# Designing a nanobody against a DsbA-like protein

The target is a DsbA-like thioredoxin domain-containing protein from a Clostridiaceae bacterium, and the starting design is a 120-residue nanobody. All structures and binding effects here are computed predictions, not measurements.

Target sequence: MNILEVFFDYECPYCMKGYEYLRKHLPAHPEITVVFRPCEAHPRPEDHPPHTDLAIQGYYFAKVKNNDLHAYNTRLFEAVHKDEIDVENPHVLADYVADLVDRDDYVRVLQDGTYREIQEKGNDYAYEDNDVWFLPAFRMNGETLDAVGDVGVTEEQVSDFLRKAKR

Starting design: QVQLQESGGGLVQAGGSLRLSCAASGSIRVPDTMGWYRQAPGKQRELVAHSDYDGLTDYADSVKGRFTISRDNAKNTVYLQMNSLKPEDTAVYYCNASLRDFSGGKYDYWGQGTQVTVSS

Folding the sequences together gives this model.
């Protein structure tokens, strides 16, 4: 009934803040089903490292295997913004998340591009289908909350948006 | 309290088909994952198939190409189409729904099970 779509990229520091606000306030709204919509803020050929296409493909692996997606998302924000690991290297990435996913299968699917198509379609879904211009972006019950460039979203904006959930 | 009600099990000849369904009630929100597990006598419960909200699926190797999971999120219902059934598929099939929270909690709910018996 209440489907909250969250558009984000692990590379985006405003997304990290928005995700923190979401984690803080979502427990007050057990009626909301969160659907994560990862997309690349700066996809190739834009020269804006780090590129997160592999991290997002790993997201889909974790999702298919019913791994803890919230832990995975948190870990990948840390990978980019706290520990600054090489998220463009499948083995570095896999070692960083080895407690959350099967490491060897994770490396294999990243090397094989198993989830590349769905990852690339996630960009189209955000930018073409939902008119996302800045990340993070939120959609629920026909309502929208979009980040403002160089500002992101505020905690109050996220909290107020969650209150739009129908009882 | 999430409650799961399975239906569609029964006795079938090898090579036949069955369709299982399972409806979740009492859930305040759409479950993150719904799926089917099975348990044969003397064996541990094993994953058969599961589907997330978006319809991304995972299957046990032993059923790939023969079983198809699908889900109706509006009805909180999951289906398992089982084709080309083999005696080895004989088991009690359990519906599962999983919800996760941001605090690391995982909440699994199970149906009572429905027997599938495949005669040779």
């Amino acid at each position: 009934m209440n489907i909250l779509e969250v558009f984000f990229d692990y590379e985006c520091p405003y997304c990290m803040k928005g995700y923190e606000y979401l984690r803080k306030h979502l427990p007050a709204h057990p009626e909301i089903t969160v659907v994560f919509r990862p997309c690349e803020a700066h996809p190739r050929p834009e020269d804006h490292p780090p590129h997160t296409d592999l991290a997002i493909q790993g997201y889909y692996f974790a999702k298919v295997k019913n791994n803890d997606l919230h832990a995975y998302n948190t870990r990948l924000f840390e990978a980019v913004h706290k520990d600054e690991i090489d998220v463009e290297n499948p083995h570095v990435l896999a070692d960083y998340v080895a407690d959350l996913v099967d490491r060897d299968d994770y490396v294999r699917v990243l090397q094989d591009g198993t989830y590349r198509e769905i990852q690339e379609k996630g960009n189209d879904y955000a930018y073409e289908d939902n008119d996302v211009w800045f990340l993070p972006a939120f959609r629920m019950n026909g309502e929208t909350l979009d980040a403002v460039g160089d500002v992101g979203v505020t905690e109050e904006q996220v909290s107020d948006f969650l209150r739009k959930a129908k009882r | 309290q999430v409650q799961l009600q399975e239906s569609g099990g029964g006795l079938v000849q090898a090579g036949g088909s069955l369709r299982l369904s399972c409806a979740a009630s009492g859930s305040i929100r759409v479950p993150d994952t719904m799926g089917w597990y099975r348990q044969a006598p003397g064996k541990q419960r094993e994953l058969v198939a599961h589907s997330d909200y978006d319809g991304l699926t995972d299957y046990a190797d032993s059923v790939k190409g023969r079983f198809t999971i699908s889900r109706d999120n509006a009805k909180n219902t999951v289906y398992l189409q089982m084709n080309s059934l083999k005696p080895e598929d004989t088991a009690v099939y359990y519906c599962n729904a999983s919800l996760r929270d941001f605090s690391g909690g995982k909440y699994d709910y199970w149906g009572q099970g429905t027997q599938v018996t495949v005669s040779s």

Numbering is sequential along each chain rather than by an antibody scheme. All three binding loops meet the target. In CDR1, Ile28 and Arg29 lie along target residues Pro30 to Ile32, the Val30 backbone hydrogen-bonds to target Thr33, and the binder's own Thr33 bonds to target Asn66.

In CDR2, Asp52, Asp54 and Asp58 form salt bridges with a basic patch made of target Arg37, Lys63 and Lys65. His50 bonds to the backbone of target Val64, Tyr53 covers target Ile3 and Val35, and Leu56 rests on target Lys63, Val64 and Ile118. In CDR3, Arg100 reaches target Asn66 and Asp68, while Phe102 sits among target Tyr19, Leu22, Arg23, Leu26, Phe36 and His70.

Each mutant is made from, and compared with, the best design so far.

1. The binder is changed by Arg29→Trp, and what follows is a large predicted impairment of binding. Arginine lies against target Glu31 and Ile32, whereas tryptophan only grazes target Pro30 and Thr33. Binder Thr33 also loses its hydrogen bond to target Asn66. A rigid ring probably follows this stretch less well than a long, flexible chain.

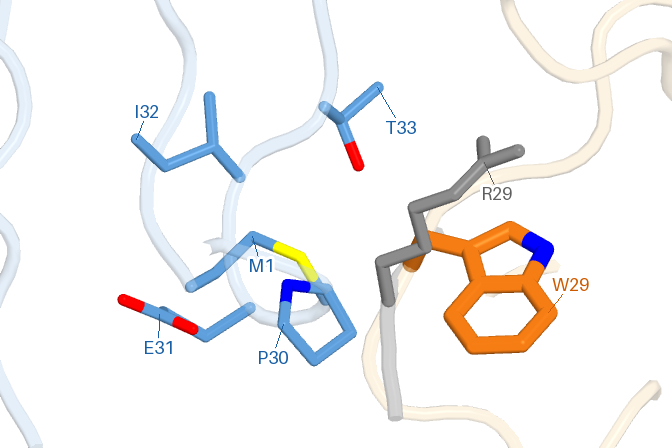
Arg29→Trp, with the old side chain in gray, the new one in orange, and target Met1 and Pro30 to Thr33 in blue. In every panel, a dashed line is a polar contact in that particular model; a bond that most other predictions lack is treated as absent in the text.

2. In the mutant with Asp54→Met, Leu56→Ala and Arg100→Leu, the predicted interaction is greatly weakened. No reliable binding position emerges, so the new contacts are unknown. The changes remove an acid paired with target Arg37 and Lys63, shrink a hydrophobic contact and replace the side chain bonded to the target Asn66 backbone. Any of these could matter.

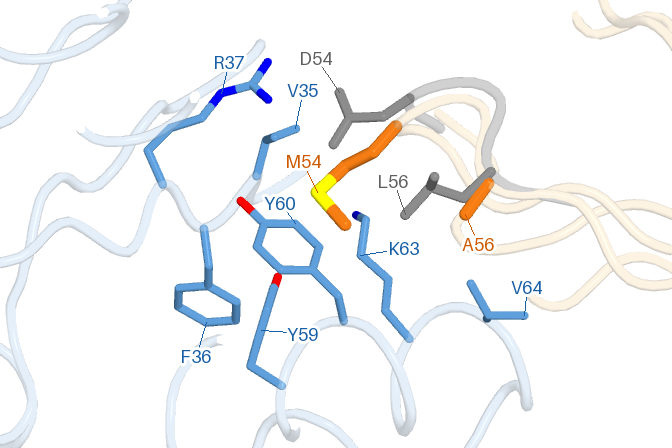
Asp54→Met and Leu56→Ala, laid onto the earlier design's pose, near target Arg37, Tyr60, Lys63 and Val64.

3. Ile28→Arg is a predicted regression from the best design so far. Isoleucine covers target Pro30 and Glu31, but arginine only brushes Glu31, and binder Arg100 shifts away from target Asp68. Placing opposite charges near each other does not guarantee a salt bridge.

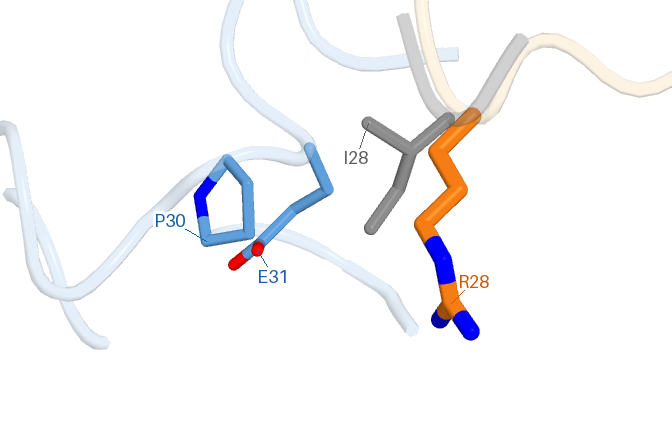
Ile28→Arg beside target Pro30 and Glu31.

4. Modelling suggests that Ile28→Asn severely hinders recognition of the target. Packing against target Pro30 and Glu31 gives way to a faint contact with target Met1. A short polar side chain seems a poor substitute for hydrocarbon against the proline ring.

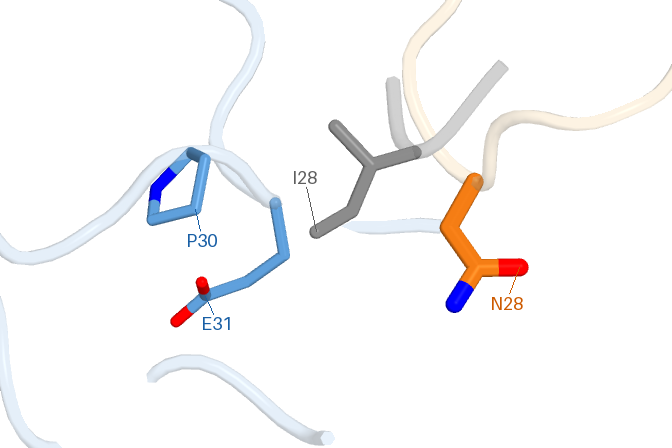
Ile28→Asn beside target Pro30 and Glu31.

5. The binder takes Arg29→Asn and Lys106→Arg, and predicted binding is greatly impaired. Asn29 trades packing on target Glu31 and Ile32 for hydrogen bonds to the backbone of target Pro30 and Glu31, while position 106 stays marginal. Binder Ile28 loses target Pro30, and binder Thr33 loses target Asn66. The new bonds apparently do not repay these losses.

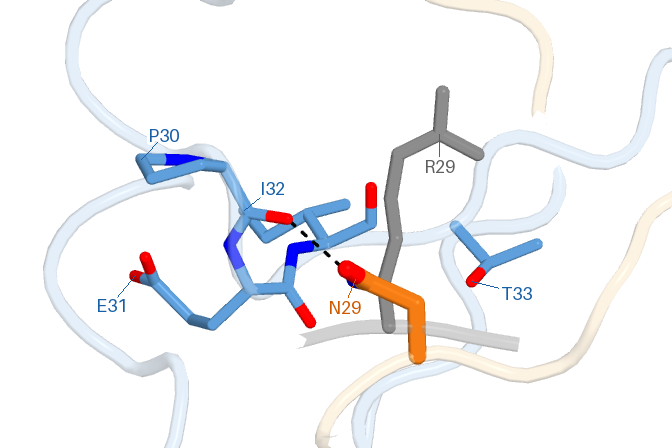
Arg29→Asn beside target Pro30, Glu31, Ile32 and Thr33.

6. In the mutant with Tyr53→Thr and Arg100→Phe, the computed interaction is weakened. Threonine makes only light contacts where tyrosine covers target Ile3 and Val35. Phenylalanine lies against target Asn66 and Asp68, but its ring cannot replace arginine's hydrogen bond. Either loss could be responsible.

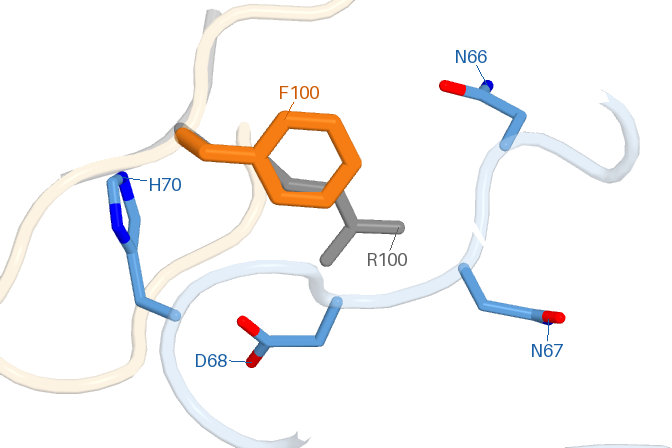
Arg100→Phe near target Asn66, Asn67, Asp68 and His70.

7. Asp52→Tyr, Arg100→Thr and Asp101→Tyr together give a large predicted regression. Tyr52 still touches target Lys63 but forfeits the salt bridge, Thr100 makes no lasting contact, and binder Thr33 lets go of target Asn66. A new contact between Tyr101 and target Pro30 appears to be too little compensation.

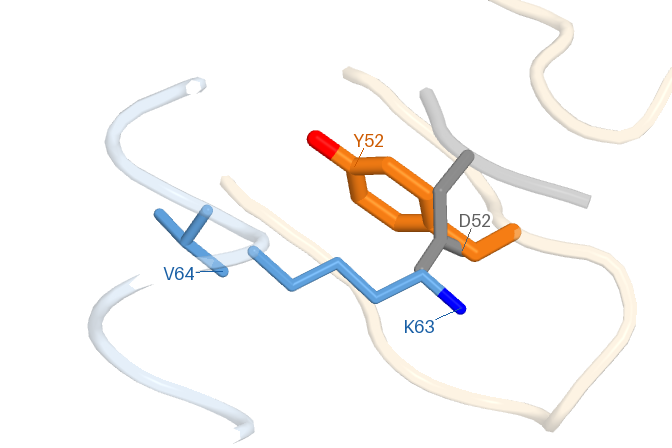
Asp52→Tyr beside target Lys63 and Val64.

8. Modelling suggests that Arg100→Tyr hinders recognition, so the starting design remains the best so far. Tyrosine spreads over target Asp68, Leu69 and His70 but loses the hydrogen bond to the target Asn66 backbone. Binder Ser98 and Lys106 gain bonds to that asparagine without rescuing the mutant, which hints that a direct bond from position 100 matters.

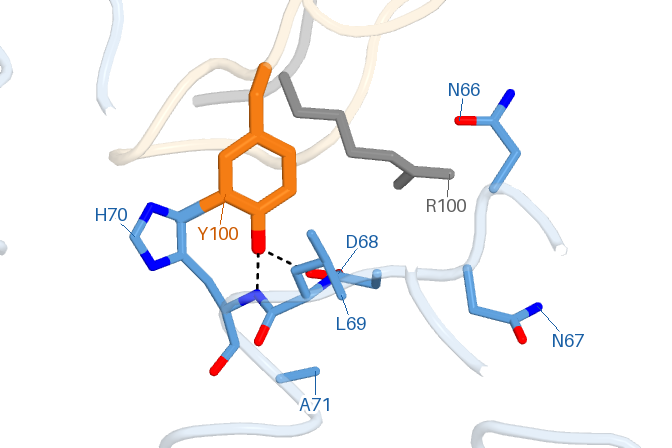
Arg100→Tyr along target residues Asn66 to Ala71.

9. The binder is changed by Arg100→Trp, and predicted binding is enhanced. Tryptophan replaces the bond to the target Asn66 backbone with its own hydrogen bond to that residue, and it lies across target Asn67 and Asp68. Binder Ser98 also bonds to Asn66, as it does in the tyrosine mutant. The likely advantage is a broad ring with a well-placed hydrogen-bond donor. Trp100 is carried forward.

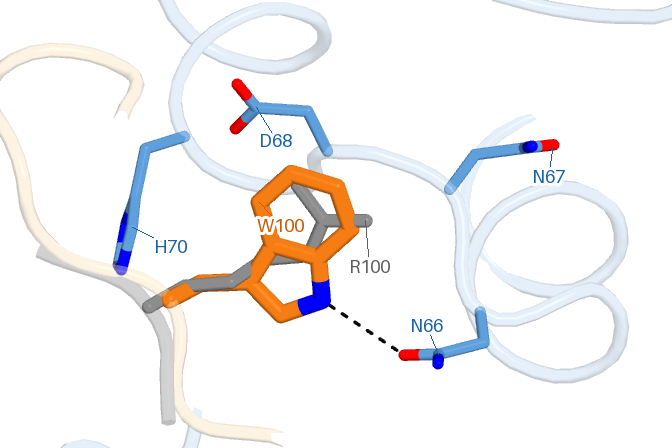
Arg100→Trp near target Asn66, Asn67, Asp68 and His70.

10. In the mutant with binder Thr33→Val, His50→Gly and Leu56→Ser, the predicted interaction is greatly weakened. The binder has no dependable placement. The old side chains supply hydrogen bonds to target Asn66 and the Val64 backbone, plus packing on target Tyr60, Val64 and Ile118. Their replacements seem poorly equipped for these jobs, though the effects cannot be separated.

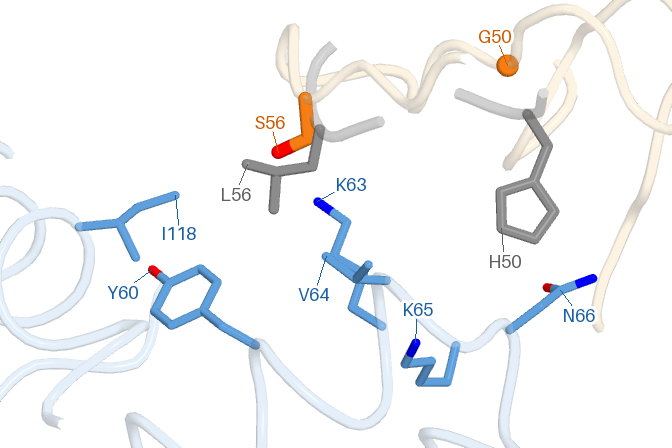
Leu56→Ser and His50→Gly near target Tyr60, Lys63 to Asn66, and Ile118.

11. Ile28→Arg with Phe102→Met is a predicted improvement on the best design so far. Arg28 keeps contact with target Pro30 and forms a salt bridge with target Glu31, which binder Arg29 releases. Methionine occupies phenylalanine's site, though without reaching target Phe36. Since Arg28 alone is unfavorable in the starting design, the gain may reflect methionine, the Trp100 background or the combination. Both changes are kept.

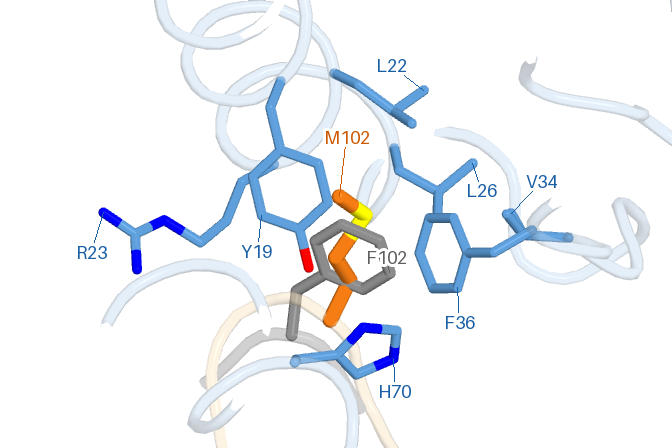
Phe102→Met among target Tyr19, Leu22, Arg23, Leu26, Phe36 and His70.

12. Modelling suggests that Met102→Phe with Ser103→His leaves recognition about the same. Phenylalanine regains target Phe36 and a backbone hydrogen bond to target Arg23. Histidine packs against and bonds to that arginine, which serine scarcely reaches. The added contacts bring no clear benefit, and neither change is kept.

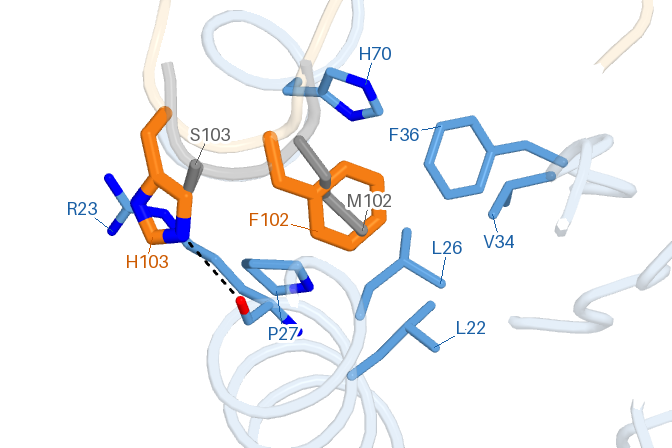
Met102→Phe and Ser103→His near target Leu22, Arg23, Leu26 and Phe36.

13. The binder takes Arg29→Lys and Asp101→Gln, with no net effect on predicted binding. Lysine keeps target Ile32 and exchanges target Thr33 for Pro30, while position 101 only skims target His70 either way. Lysine probably serves because, unlike tryptophan or asparagine, it is long, flexible and positive. The best design so far stands.

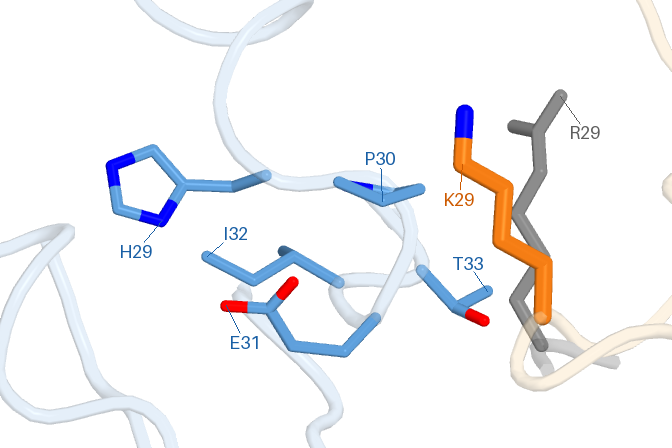
Arg29→Lys along target residues His29 to Thr33.

14. In the mutant with Val30→His, Met102→Phe and Ser103→His, the computed interaction is preserved. His30 repeats valine's contacts with target Met1 and Thr33. Phe102 adds target Val34 and Phe36, and His103 bonds to both the backbone and side chain of target Arg23. Again, richer contact here yields no clear gain, and the changes are dropped.

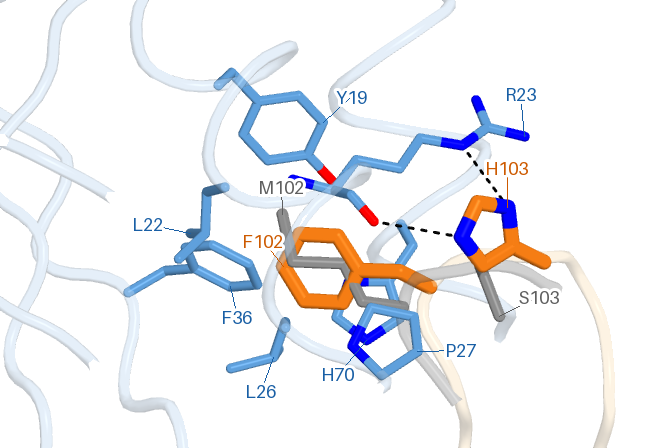
Met102→Phe and Ser103→His near target Tyr19, Arg23, Pro27 and Phe36.

15. Val30→His alone is predicted to be level with the best design so far and is not kept. Both residues rest on target Met1 and Thr33 and hydrogen-bond to the latter through their backbone. A main-chain bond needs no particular side chain, which may explain the tolerance.

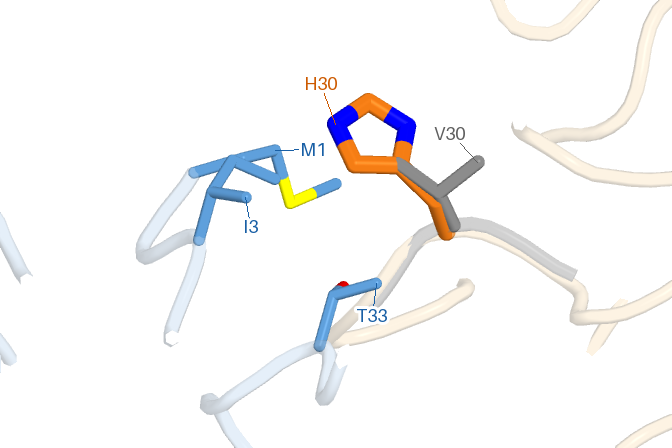
Val30→His beside target Met1, Ile3 and Thr33.

16. Modelling suggests that Val30→His, Tyr53→Ile and Ser103→Arg together enhance recognition. Ile53 keeps target Val35 and exchanges target Ile3 for Thr33, while His30 extends onto Ile3. Arg103 reaches target Pro27, where serine only grazes target Arg23. His30 and Ile53 may share the largely hydrophobic strand surface better than the old pair, although His30 alone is neutral and the other changes are not isolated. All three are carried forward.

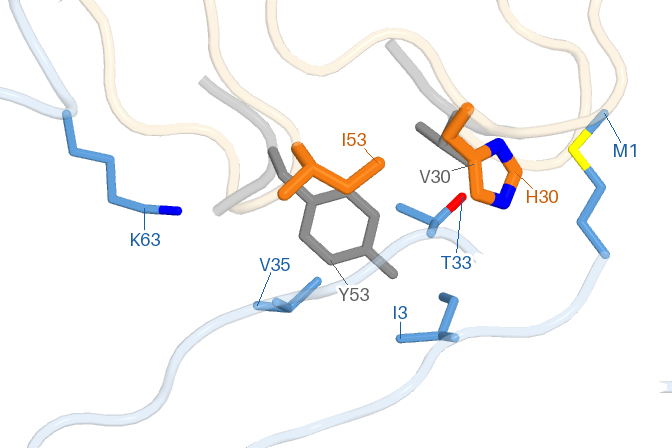
Val30→His and Tyr53→Ile near target Met1, Ile3, Thr33 and Val35.

17. The binder is changed by Arg28→Val, Arg29→Val and His30→Phe, and a large predicted impairment follows. The old residues line target Pro30, Ile32, Thr33, Met1 and Ile3, but the mutant has no trustworthy pose to compare. Stripping this loop of its long, charged side chains is one plausible cause.

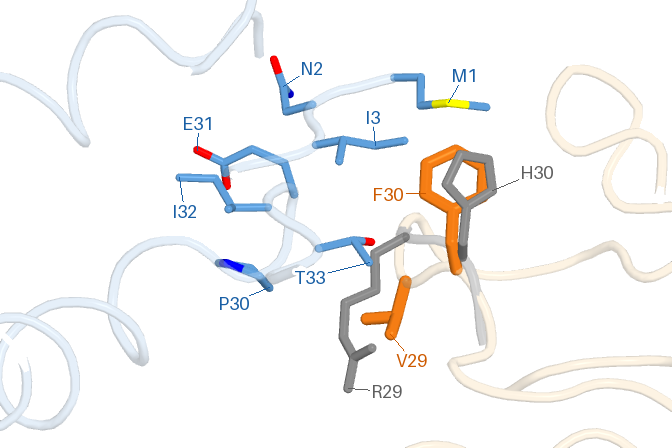
His30→Phe and Arg29→Val near target Met1 to Ile3 and Pro30 to Thr33.

18. In the Arg103→Asp mutant, the predicted interaction is preserved. Aspartate gives up target Pro27 and finds no stable partner. That even a charge reversal is tolerated suggests this position contributes little. Arg103 stays.

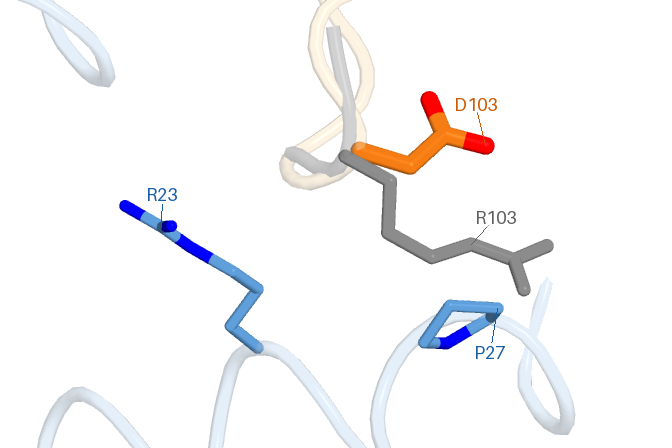
Arg103→Asp near target Arg23 and Pro27.

The best design overall is mutant 16, which is predicted to bind far better than the start. It carries Ile28→Arg, Val30→His, Tyr53→Ile, Arg100→Trp, Phe102→Met and Ser103→Arg.

Final design: QVQLQESGGGLVQAGGSLRLSCAASGSRRHPDTMGWYRQAPGKQRELVAHSDIDGLTDYADSVKGRFTISRDNAKNTVYLQMNSLKPEDTAVYYCNASLWDMRGGKYDYWGQGTQVTVSS

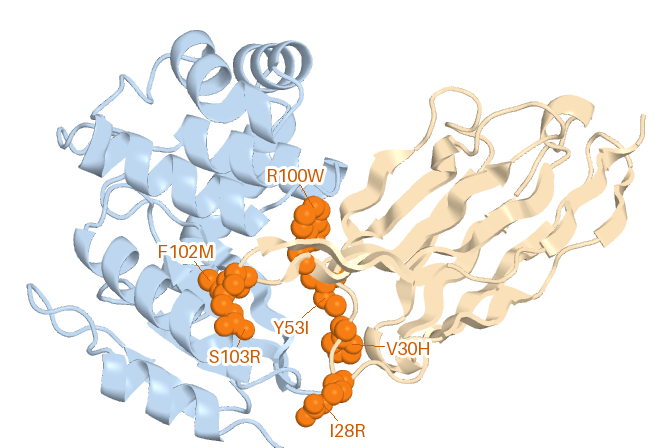
The whole final complex, with the target in pale blue, the binder in pale orange and the side chains that differ from the start as orange spheres.

The predictions favor a binder that holds the target's Asn66 loop with both packing and hydrogen bonds. Tryptophan at binder position 100 is the only change that helps on its own, and binder Thr33 and Ser98 join it around that asparagine. Position 102 suits a sizeable hydrophobic residue, either methionine or phenylalanine, against target Leu22 and Leu26. Positions 101 and 103 appear more permissive.

In CDR1, the predictions favor packing on target Pro30 from position 28, by isoleucine or, in the later designs, arginine. That arginine's salt bridge to target Glu31 is absent from the final model, so it seems dispensable. Position 29 suits arginine or lysine, and position 30 accepts valine or histidine with its backbone bonded to target Thr33.

In CDR2, the favored designs keep Asp52, Asp54 and Asp58 facing the basic patch, His50 bonded to the target Val64 backbone, and hydrophobic side chains at 53 and 56, with isoleucine and leucine in the best design. This evidence is less direct, because these positions change only in combinations and Asp58 is never varied.

The predictions disfavor asparagine at binder position 28, tryptophan at 29 and tyrosine at 100, along with combinations that shorten residue 29, remove CDR2's salt bridges and packing, or give up hydrogen bonds to target Asn66.